The target is a response regulator from Streptomyces.

Target sequence: MTAPLVPPAVPGGPLRVLICDDNTMLRTALGDVIEAQPDLVLAGSAADAAEAIRLATVERPHVVVLDVRFPGGGPYTAEQILRAVPGARVLAFSAYGDQGPRSEMAAVGVAGYLVKGITNAQLLAEVRALGAQAFRAT

Starting nanobody, numbered sequentially along the chain: DVQLQESGGGLVQAGGSLRLSCAASGSVSRFLAMGWWRQAPGKEREFVARINRRGKILLADSVKGRFTISIDSAENTLALQMNRLKPEDTAVYYCFALDPPYYWGQGTQVTVSS

In silico complex, binder last:
């Protein structure tokens, strides 16, 4: 009776996503978009670098969606998260396509870069693509 | 380690109701989310319902309006109330809890006869 009576055909579970943006309305909206997807789950949301690093360390997200102009520094936050959780993948999320933050984010090892204003479908596709790579490179 | 035990499955006529329960050995409040997936013979697993730590609920389109998911903190259980059951709901139903790592139950059979 201790052995399984039905073969385990259950999935490995949803991808964990952390949202980091100081804009409360956007952070809430992105969280809702993530939570509407059965293959994704919101691991947390953060408004500043200290909160983001703490949540990433505890929740070990597959993907971190990170505002490039995040309070405490987008590149700093990405670097600290990747040091604490090397298997995580950071997706930089920028207003207006600013080239300055893009180069700095690439230098610290972010895995992707999107401009705010893309569709939810495009965001979700990138989150899923990066999530599939998380914790596998290690 | 967290252990999950499903109960409440069985045979029911189309249009009927069943209530599935999932008992957890640890406090349900610690999990990021809990929920249900199902798998019919010869098919890939299918998402049914999820409730997260903040009480936010996600239901598959195929069960909206018919299924309700809840946590009973006093009984430390996850429940799935299934109403207006259809033959298409026939499957093994699996409880899951998300706390790194993921935990899965052994499954409970639900059979809906026409």

Every structure and outcome here is a prediction, and none rests on a binding measurement.

## Position 58 in CDR2

With isoleucine in place of Leu58, the nanobody is less likely to bind, by the model. The leucine lies against the target's Ala36 and Pro38, while the mutant cannot be placed on the target with confidence. The two side chains are equally greasy, but isoleucine branches closer to the backbone, so shape probably matters here.

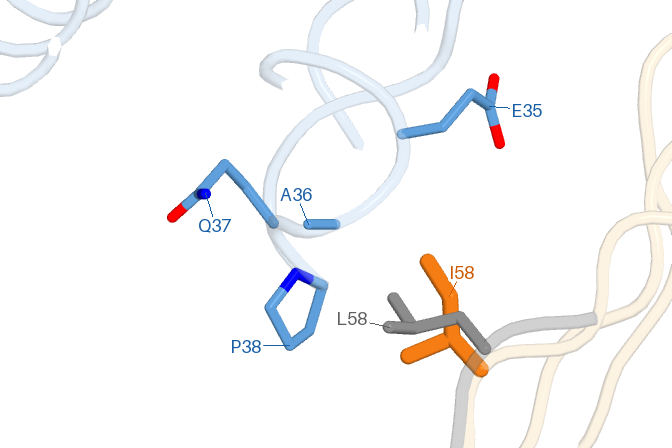
Isoleucine in place of Leu58 near the target's Ala36 and Pro38, with the old side chain gray, the new one orange and target residues blue. Each close-up shows one of several predicted models, with close polar atoms joined by dashes; the text counts only contacts that most of the models share.

## Positions 32, 50 and 58

This mutant has tryptophan in place of Leu32 and proline in place of both Arg50 and Leu58. Predicted affinity falls sharply, and no reliable binding pose emerges.

Leu32, in CDR1, normally rests on the target's Arg16, Val41 and Ala43. Arg50, in CDR2, forms a salt bridge with the target's Glu35 and hydrogen bonds to the backbone of Glu35, Gln37, Pro38 and Leu40. Proline cannot make those bonds, and tryptophan may be too bulky, but the blame cannot be divided among the substitutions.

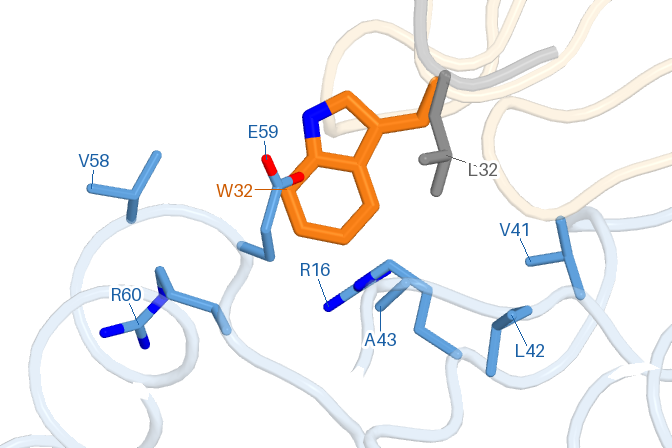
Tryptophan in place of Leu32, laid onto the earlier design's pose, near the target's Arg16, Val41 and Ala43.

## Position 98 in CDR3

Valine in place of Leu98 is expected to enhance affinity greatly. The leucine touches the target's Pro14, and the valine touches both Pro14 and Arg16. The backbone of the binder's Pro100 also gains a hydrogen bond to that arginine, and the binder's Trp104 meets the target's Pro7. A shorter side chain may let CDR3 settle closer to the surface. This mutant becomes the working design.

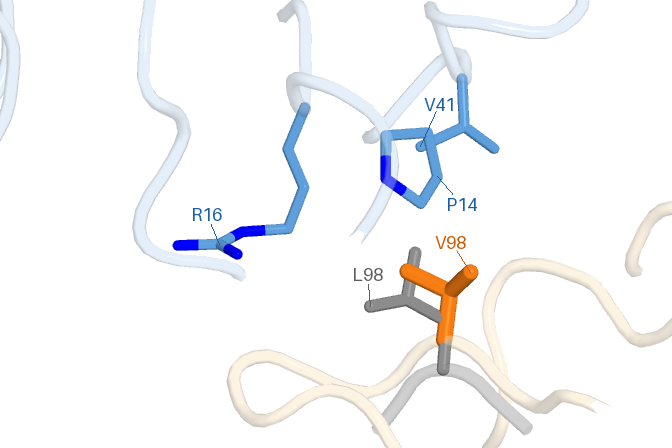
Valine in place of Leu98, with the target's Pro14, Arg16 and Val41.

## Three substitutions in CDR2

Valine in place of Arg50, tyrosine in place of Arg54 and asparagine in place of Leu58 together make the nanobody much less likely to bind, by the model. Its position on the target becomes uncertain.

Arg54 only grazes the target's Glu35 and Leu42. The likelier causes are the loss of Arg50's hydrogen bonds and of Leu58's nonpolar contact with the target's Ala36 and Pro38, though neither is tested alone here.

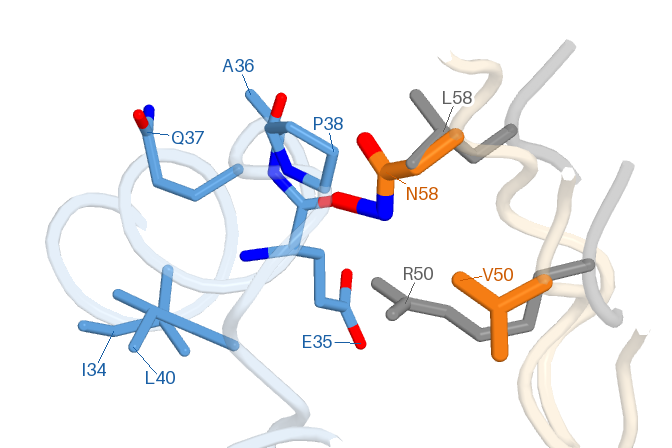
Valine in place of Arg50 and asparagine in place of Leu58, beside the target's Glu35, Ala36, Gln37, Pro38 and Leu40.

## An amide at position 32

Predicted affinity falls steeply with asparagine in place of Leu32. In the working design, the leucine nestles against the target's Arg16, Ala43 and Glu59. Asparagine gives up that packing for a hydrogen bond to Glu59. A polar group pays a price for leaving water, and the new bond apparently does not make up for the lost hydrophobic contact.

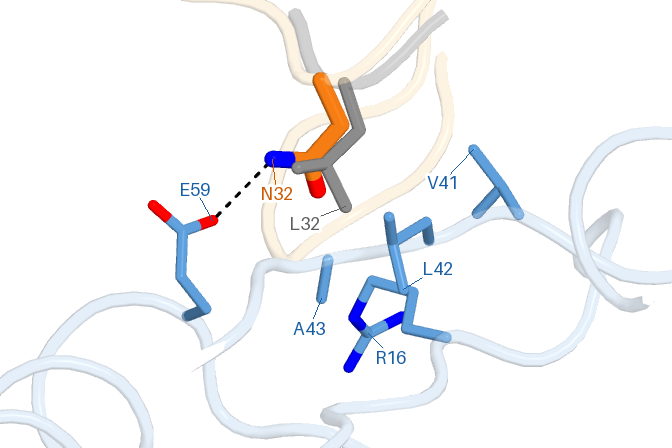
Asparagine in place of Leu32, with the target's Arg16, Ala43 and Glu59.

## Position 50 on its own

Serine in place of Arg50 is expected to reduce affinity. Arginine reaches the target's backbone at Glu35, Gln37, Pro38 and Leu40, whereas the short serine makes no lasting contact, and the nanobody shifts.

The binder's Arg54, Phe96 and Tyr102 pick up contacts with the target's Glu35, Pro14 and His62, respectively. Meanwhile, the binder's Lys56 loses its salt bridge to the target's Asp32, and Trp104 leaves the target's Pro7. Arg50 seems to anchor the original pose.

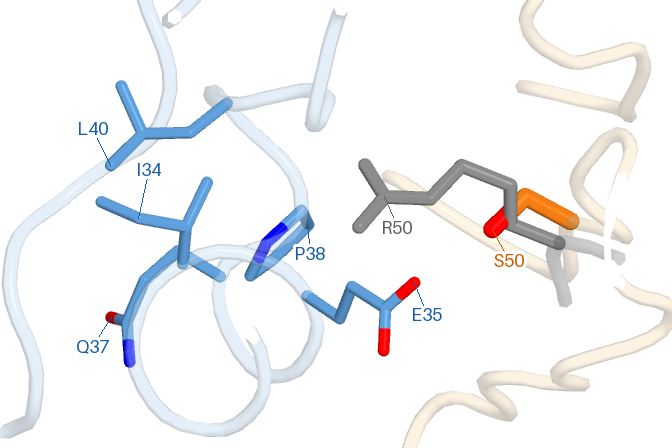
Serine in place of Arg50, with the target's Glu35, Gln37, Pro38 and Leu40.

## A carboxylate at position 32

By the model, a mutant with aspartate in place of Leu32 is far less likely to bind. The leucine's contacts with the target's Arg16, Ala43 and Glu59 give way to an uncertain pose. Pairing with Arg16 might look attractive, but aspartate would also bring a negative charge near Glu59 and remove a hydrophobic surface.

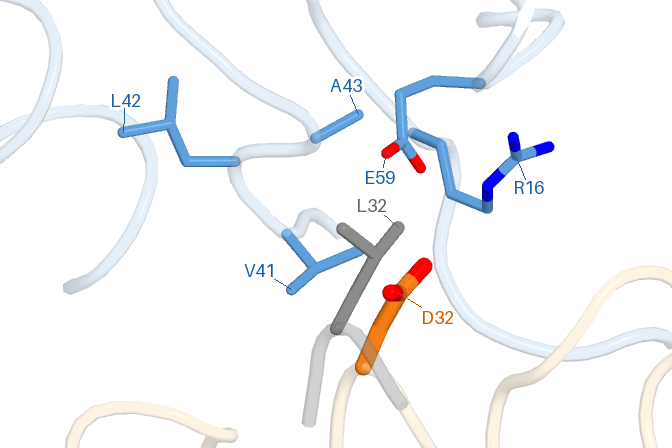
Aspartate in place of Leu32, with the target's Arg16, Ala43 and Glu59.

## Position 102 in CDR3

With threonine in place of Tyr102, predicted affinity rises. The tyrosine spans the target's Gly12, Gly13 and Pro14, while threonine touches only Gly13 and Pro14. The contacts do not explain the gain, although a compact side chain may fit this stretch more easily. Thr102 joins Val98 in the working design.

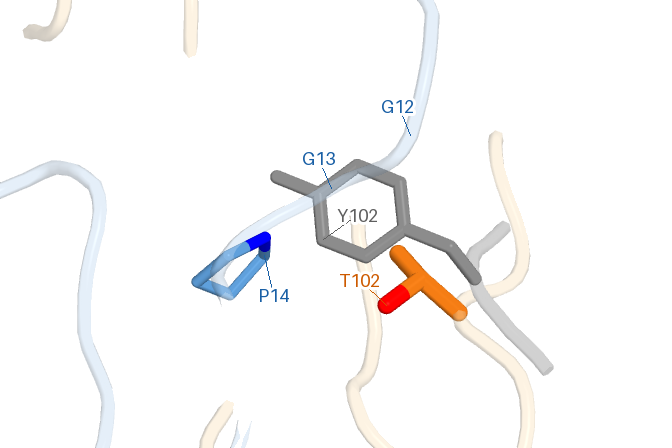
Threonine in place of Tyr102, with the target's Gly12, Gly13 and Pro14.

## An imidazole at position 32

Histidine in place of Leu32 is expected to reduce affinity substantially. It keeps the leucine's contacts with the target's Ala43 and Glu59 and adds a hydrogen bond to Glu59, but no longer lies against Arg16. As with asparagine, bonding to the glutamate appears to be a poor trade for a well-fitted aliphatic side chain.

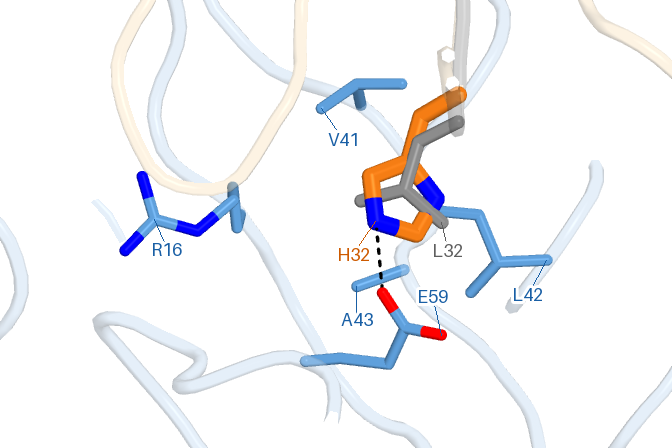
Histidine in place of Leu32, with the target's Arg16, Ala43 and Glu59.

## Position 30 in CDR1

Predicted affinity is essentially unchanged with threonine in place of Arg30. Neither side chain holds a consistent contact with the target in this comparison, which probably explains the indifference to size and charge. The working design keeps its arginine.

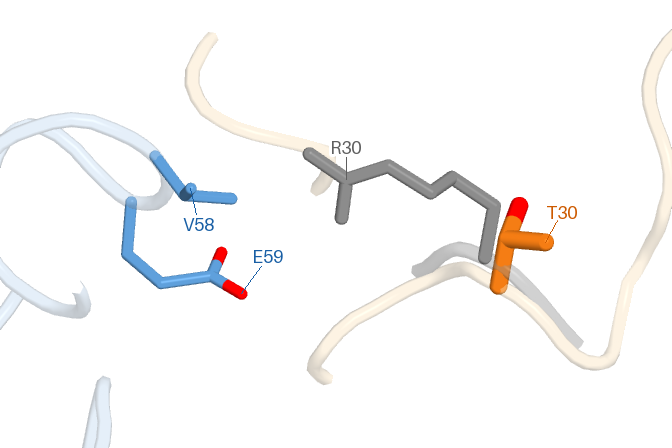
Threonine in place of Arg30, with the target's Val58 and Glu59.

## Positions 32, 50 and 96

The next mutant carries isoleucine in place of Leu32, leucine in place of Arg50 and methionine in place of Phe96 in CDR3. It is much less likely to bind, by the model, and docks in a different way.

Residue 32 moves from the target's Arg16, Ala43 and Glu59 to Glu35 and Leu42. Residue 50 exchanges its salt bridge and backbone hydrogen bonds for nonpolar contact with the target's Pro14 and Val41. Residue 96 has no persistent contact before or after. Losing Arg50 is a plausible cause, since replacing it alone also moves the nanobody.

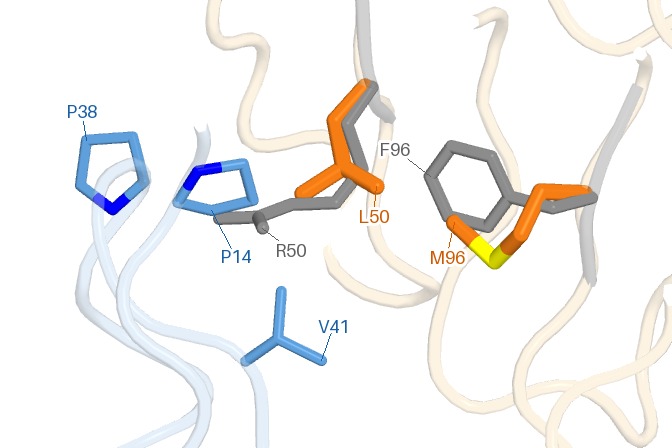
Leucine in place of Arg50 and methionine in place of Phe96, with the old binder laid onto the new pose near the target's Pro14, Pro38 and Val41.

## Positions 56, 96 and 99

Combining arginine in place of Lys56, tyrosine in place of Phe96 and serine in place of Asp99 is expected to enhance affinity.

In CDR2, Arg56 keeps the lysine's salt bridge to the target's Asp32 and its contact with Glu35, and adds a hydrogen bond to the Asp32 backbone. In CDR3, Tyr96 reaches the target's Pro14 and Ser99 brushes Arg16, where neither predecessor had a stable contact. Aromatic rings often stack well on proline, but this mutant cannot show which substitution matters. All three enter the working design.

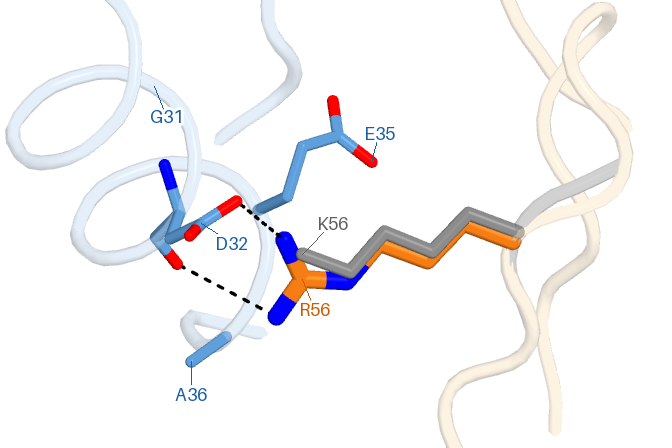
Arginine in place of Lys56, with the target's Asp32, Glu35 and Ala36.

## Position 56 on its own

Putting lysine back in place of Arg56 leaves predicted affinity about level. The salt bridge to the target's Asp32 survives, while the backbone hydrogen bond and the contact with Glu35 disappear. Either positive side chain seems sufficient, which points to position 96, position 99 or both as the source of the previous gain. Arg56 stays.

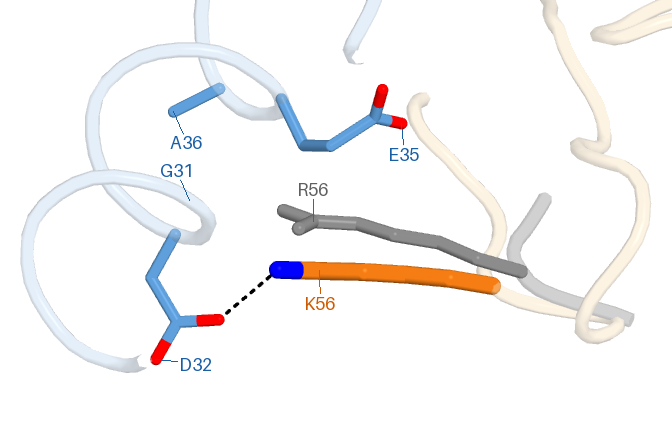
Lysine in place of Arg56, with the target's Asp32 and Glu35.

## A leucine isomer at position 32

With isoleucine in place of Leu32, the nanobody is about as likely to bind, by the model. Both side chains sit against the target's Arg16, Val41, Ala43 and Glu59, and the binder's Arg53 gains a hydrogen bond to the Ala43 backbone.

Preserving size and hydrophobicity seems to be enough here. This also suggests that isoleucine was not the main problem when combined with Leu50 and Met96. Leu32 is retained.

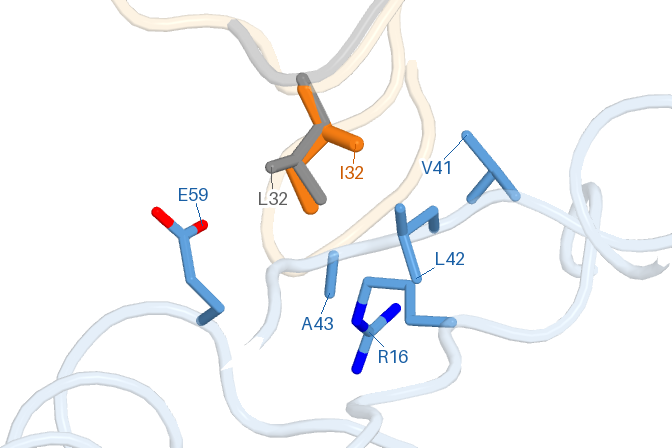
Isoleucine in place of Leu32, with the target's Arg16, Val41, Ala43 and Glu59.

## Position 99 in CDR3

Alanine in place of Ser99 is expected to have little effect on affinity. Each makes only glancing contact with the target's Arg16, so the serine hydroxyl looks dispensable. If this position helped earlier, shedding aspartate may have been what counted. The working design keeps Ser99.

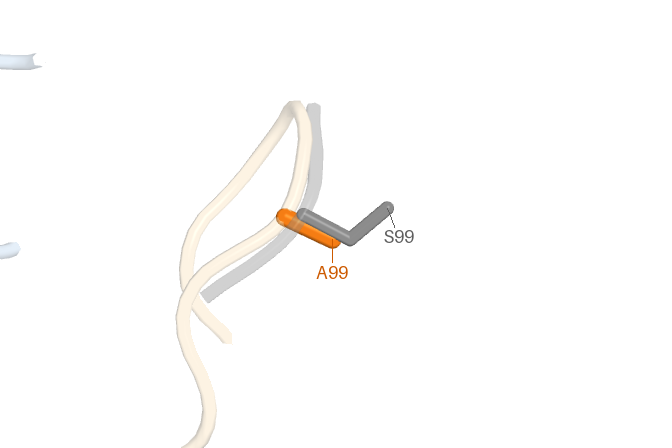
Alanine in place of Ser99, with no target residue close enough to be drawn.

## Positions 32, 58 and 102

With valine in place of Leu32, serine in place of Leu58 and lysine in place of Thr102, predicted affinity falls a long way. The model finds no dependable pose.

Both leucines become smaller residues, which could loosen the packing against the target's Val41 and Ala43 at one site and Ala36 and Pro38 at the other. Lysine also puts a long, charged chain where threonine meets the target's Gly13. Any of these could contribute.

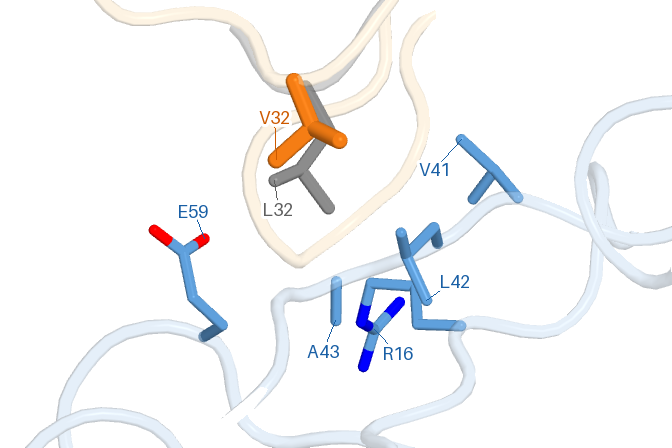
Valine in place of Leu32, laid onto the earlier design's pose, near the target's Arg16, Val41, Ala43 and Glu59.

## Positions 52, 56 and 100

This mutant has serine in place of Asn52, lysine in place of Arg56 and serine in place of Pro100. Predicted affinity holds roughly steady, and none of them is carried forward.

In CDR2, Ser52 preserves the hydrogen bond to the target's Glu35, and Lys56 the salt bridge to Asp32. In CDR3, Pro100 leans on the target's Arg16, Glu59 and Arg60, while serine touches Arg60 and hydrogen bonds to Arg16.

The binder's Val98 gains contact with the target's Val41, and the Ser99 backbone bonds to Arg16. However, the binder's Arg50 loses its salt bridge to Glu35 and its bond to the Pro38 backbone. These gains and losses may cancel.

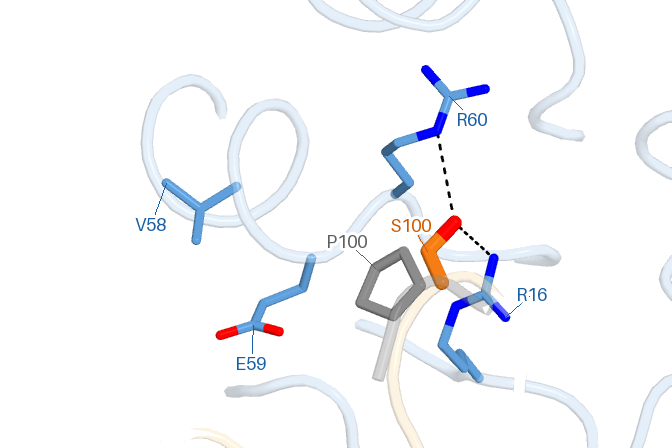
Serine in place of Pro100, with the target's Arg16, Glu59 and Arg60.

## A carboxylate at position 58

Glutamate in place of Leu58 makes binding less likely, by the model. The leucine covers the target's Ala36 and Pro38, but glutamate lies against Glu35 and Ala36, and the binder's Arg50 loses its salt bridge to Glu35. Leaving the proline and bringing like charges together could both hurt. Since isoleucine also lowers predicted affinity here, leucine's shape probably matters along with its lack of charge.

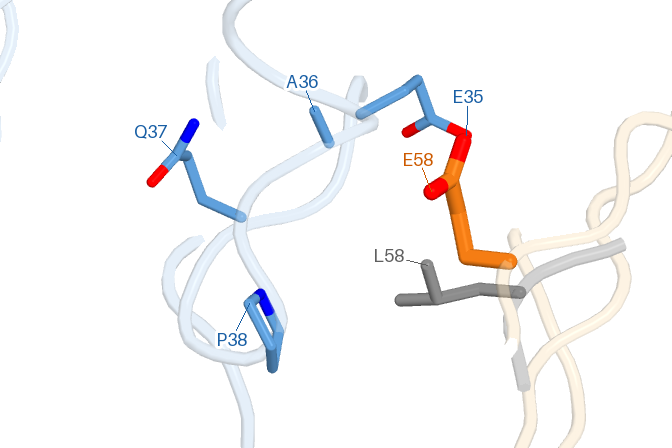
Glutamate in place of Leu58, with the target's Glu35, Ala36 and Pro38.

## What the predictions favor

The best design overall carries arginine in place of Lys56, tyrosine in place of Phe96, valine in place of Leu98, serine in place of Asp99 and threonine in place of Tyr102. Its interface is modelled with confidence, and its predicted affinity is far above that of the starting nanobody.

Final sequence: DVQLQESGGGLVQAGGSLRLSCAASGSVSRFLAMGWWRQAPGKEREFVARINRRGRILLADSVKGRFTISIDSAENTLALQMNRLKPEDTAVYYCYAVSPPTYWGQGTQVTVSS

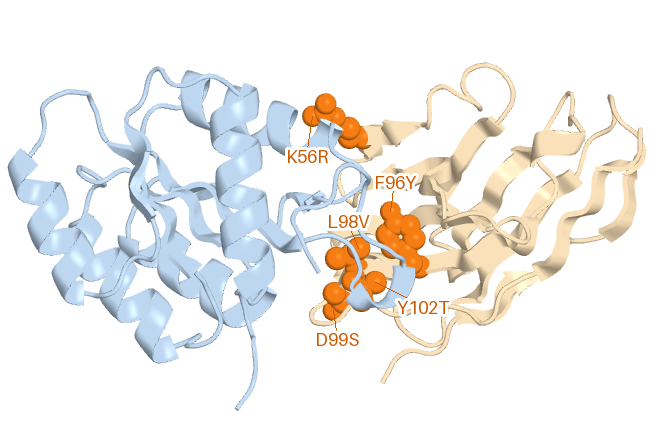
The final complex, with the target pale blue, the binder pale orange and side chains that differ from the start shown as orange spheres.

The predictions favor a binder that meets this target's acidic patches with positive charge. Arg50 appears central, pairing with the target's Glu35 and bonding to the nearby backbone. Binder position 56 can offer arginine or lysine to the target's Asp32, and Asn52 supplies a hydrogen bond to Glu35. In the final model, the binder's Arg53 and Arg30 pair with the target's Glu59, though Arg30 looked replaceable when tested.

Hydrophobic contacts flank these charges. Binder position 32 favors leucine or isoleucine against the target's Arg16, Val41 and Ala43. Position 58 favors leucine over the target's Ala36 and Pro38, with the framework's Phe47 also touching that proline. Along the target's Gly13, Pro14 and Arg16, CDR3 does better with compact valine at 98 and threonine at 102. Tyr96 may help, and position 99 accepts serine or alanine.

The changes to avoid, by these predictions, are removing Arg50, putting a polar or charged residue at binder position 32, and exchanging Leu58 for glutamate or even for its isomer isoleucine.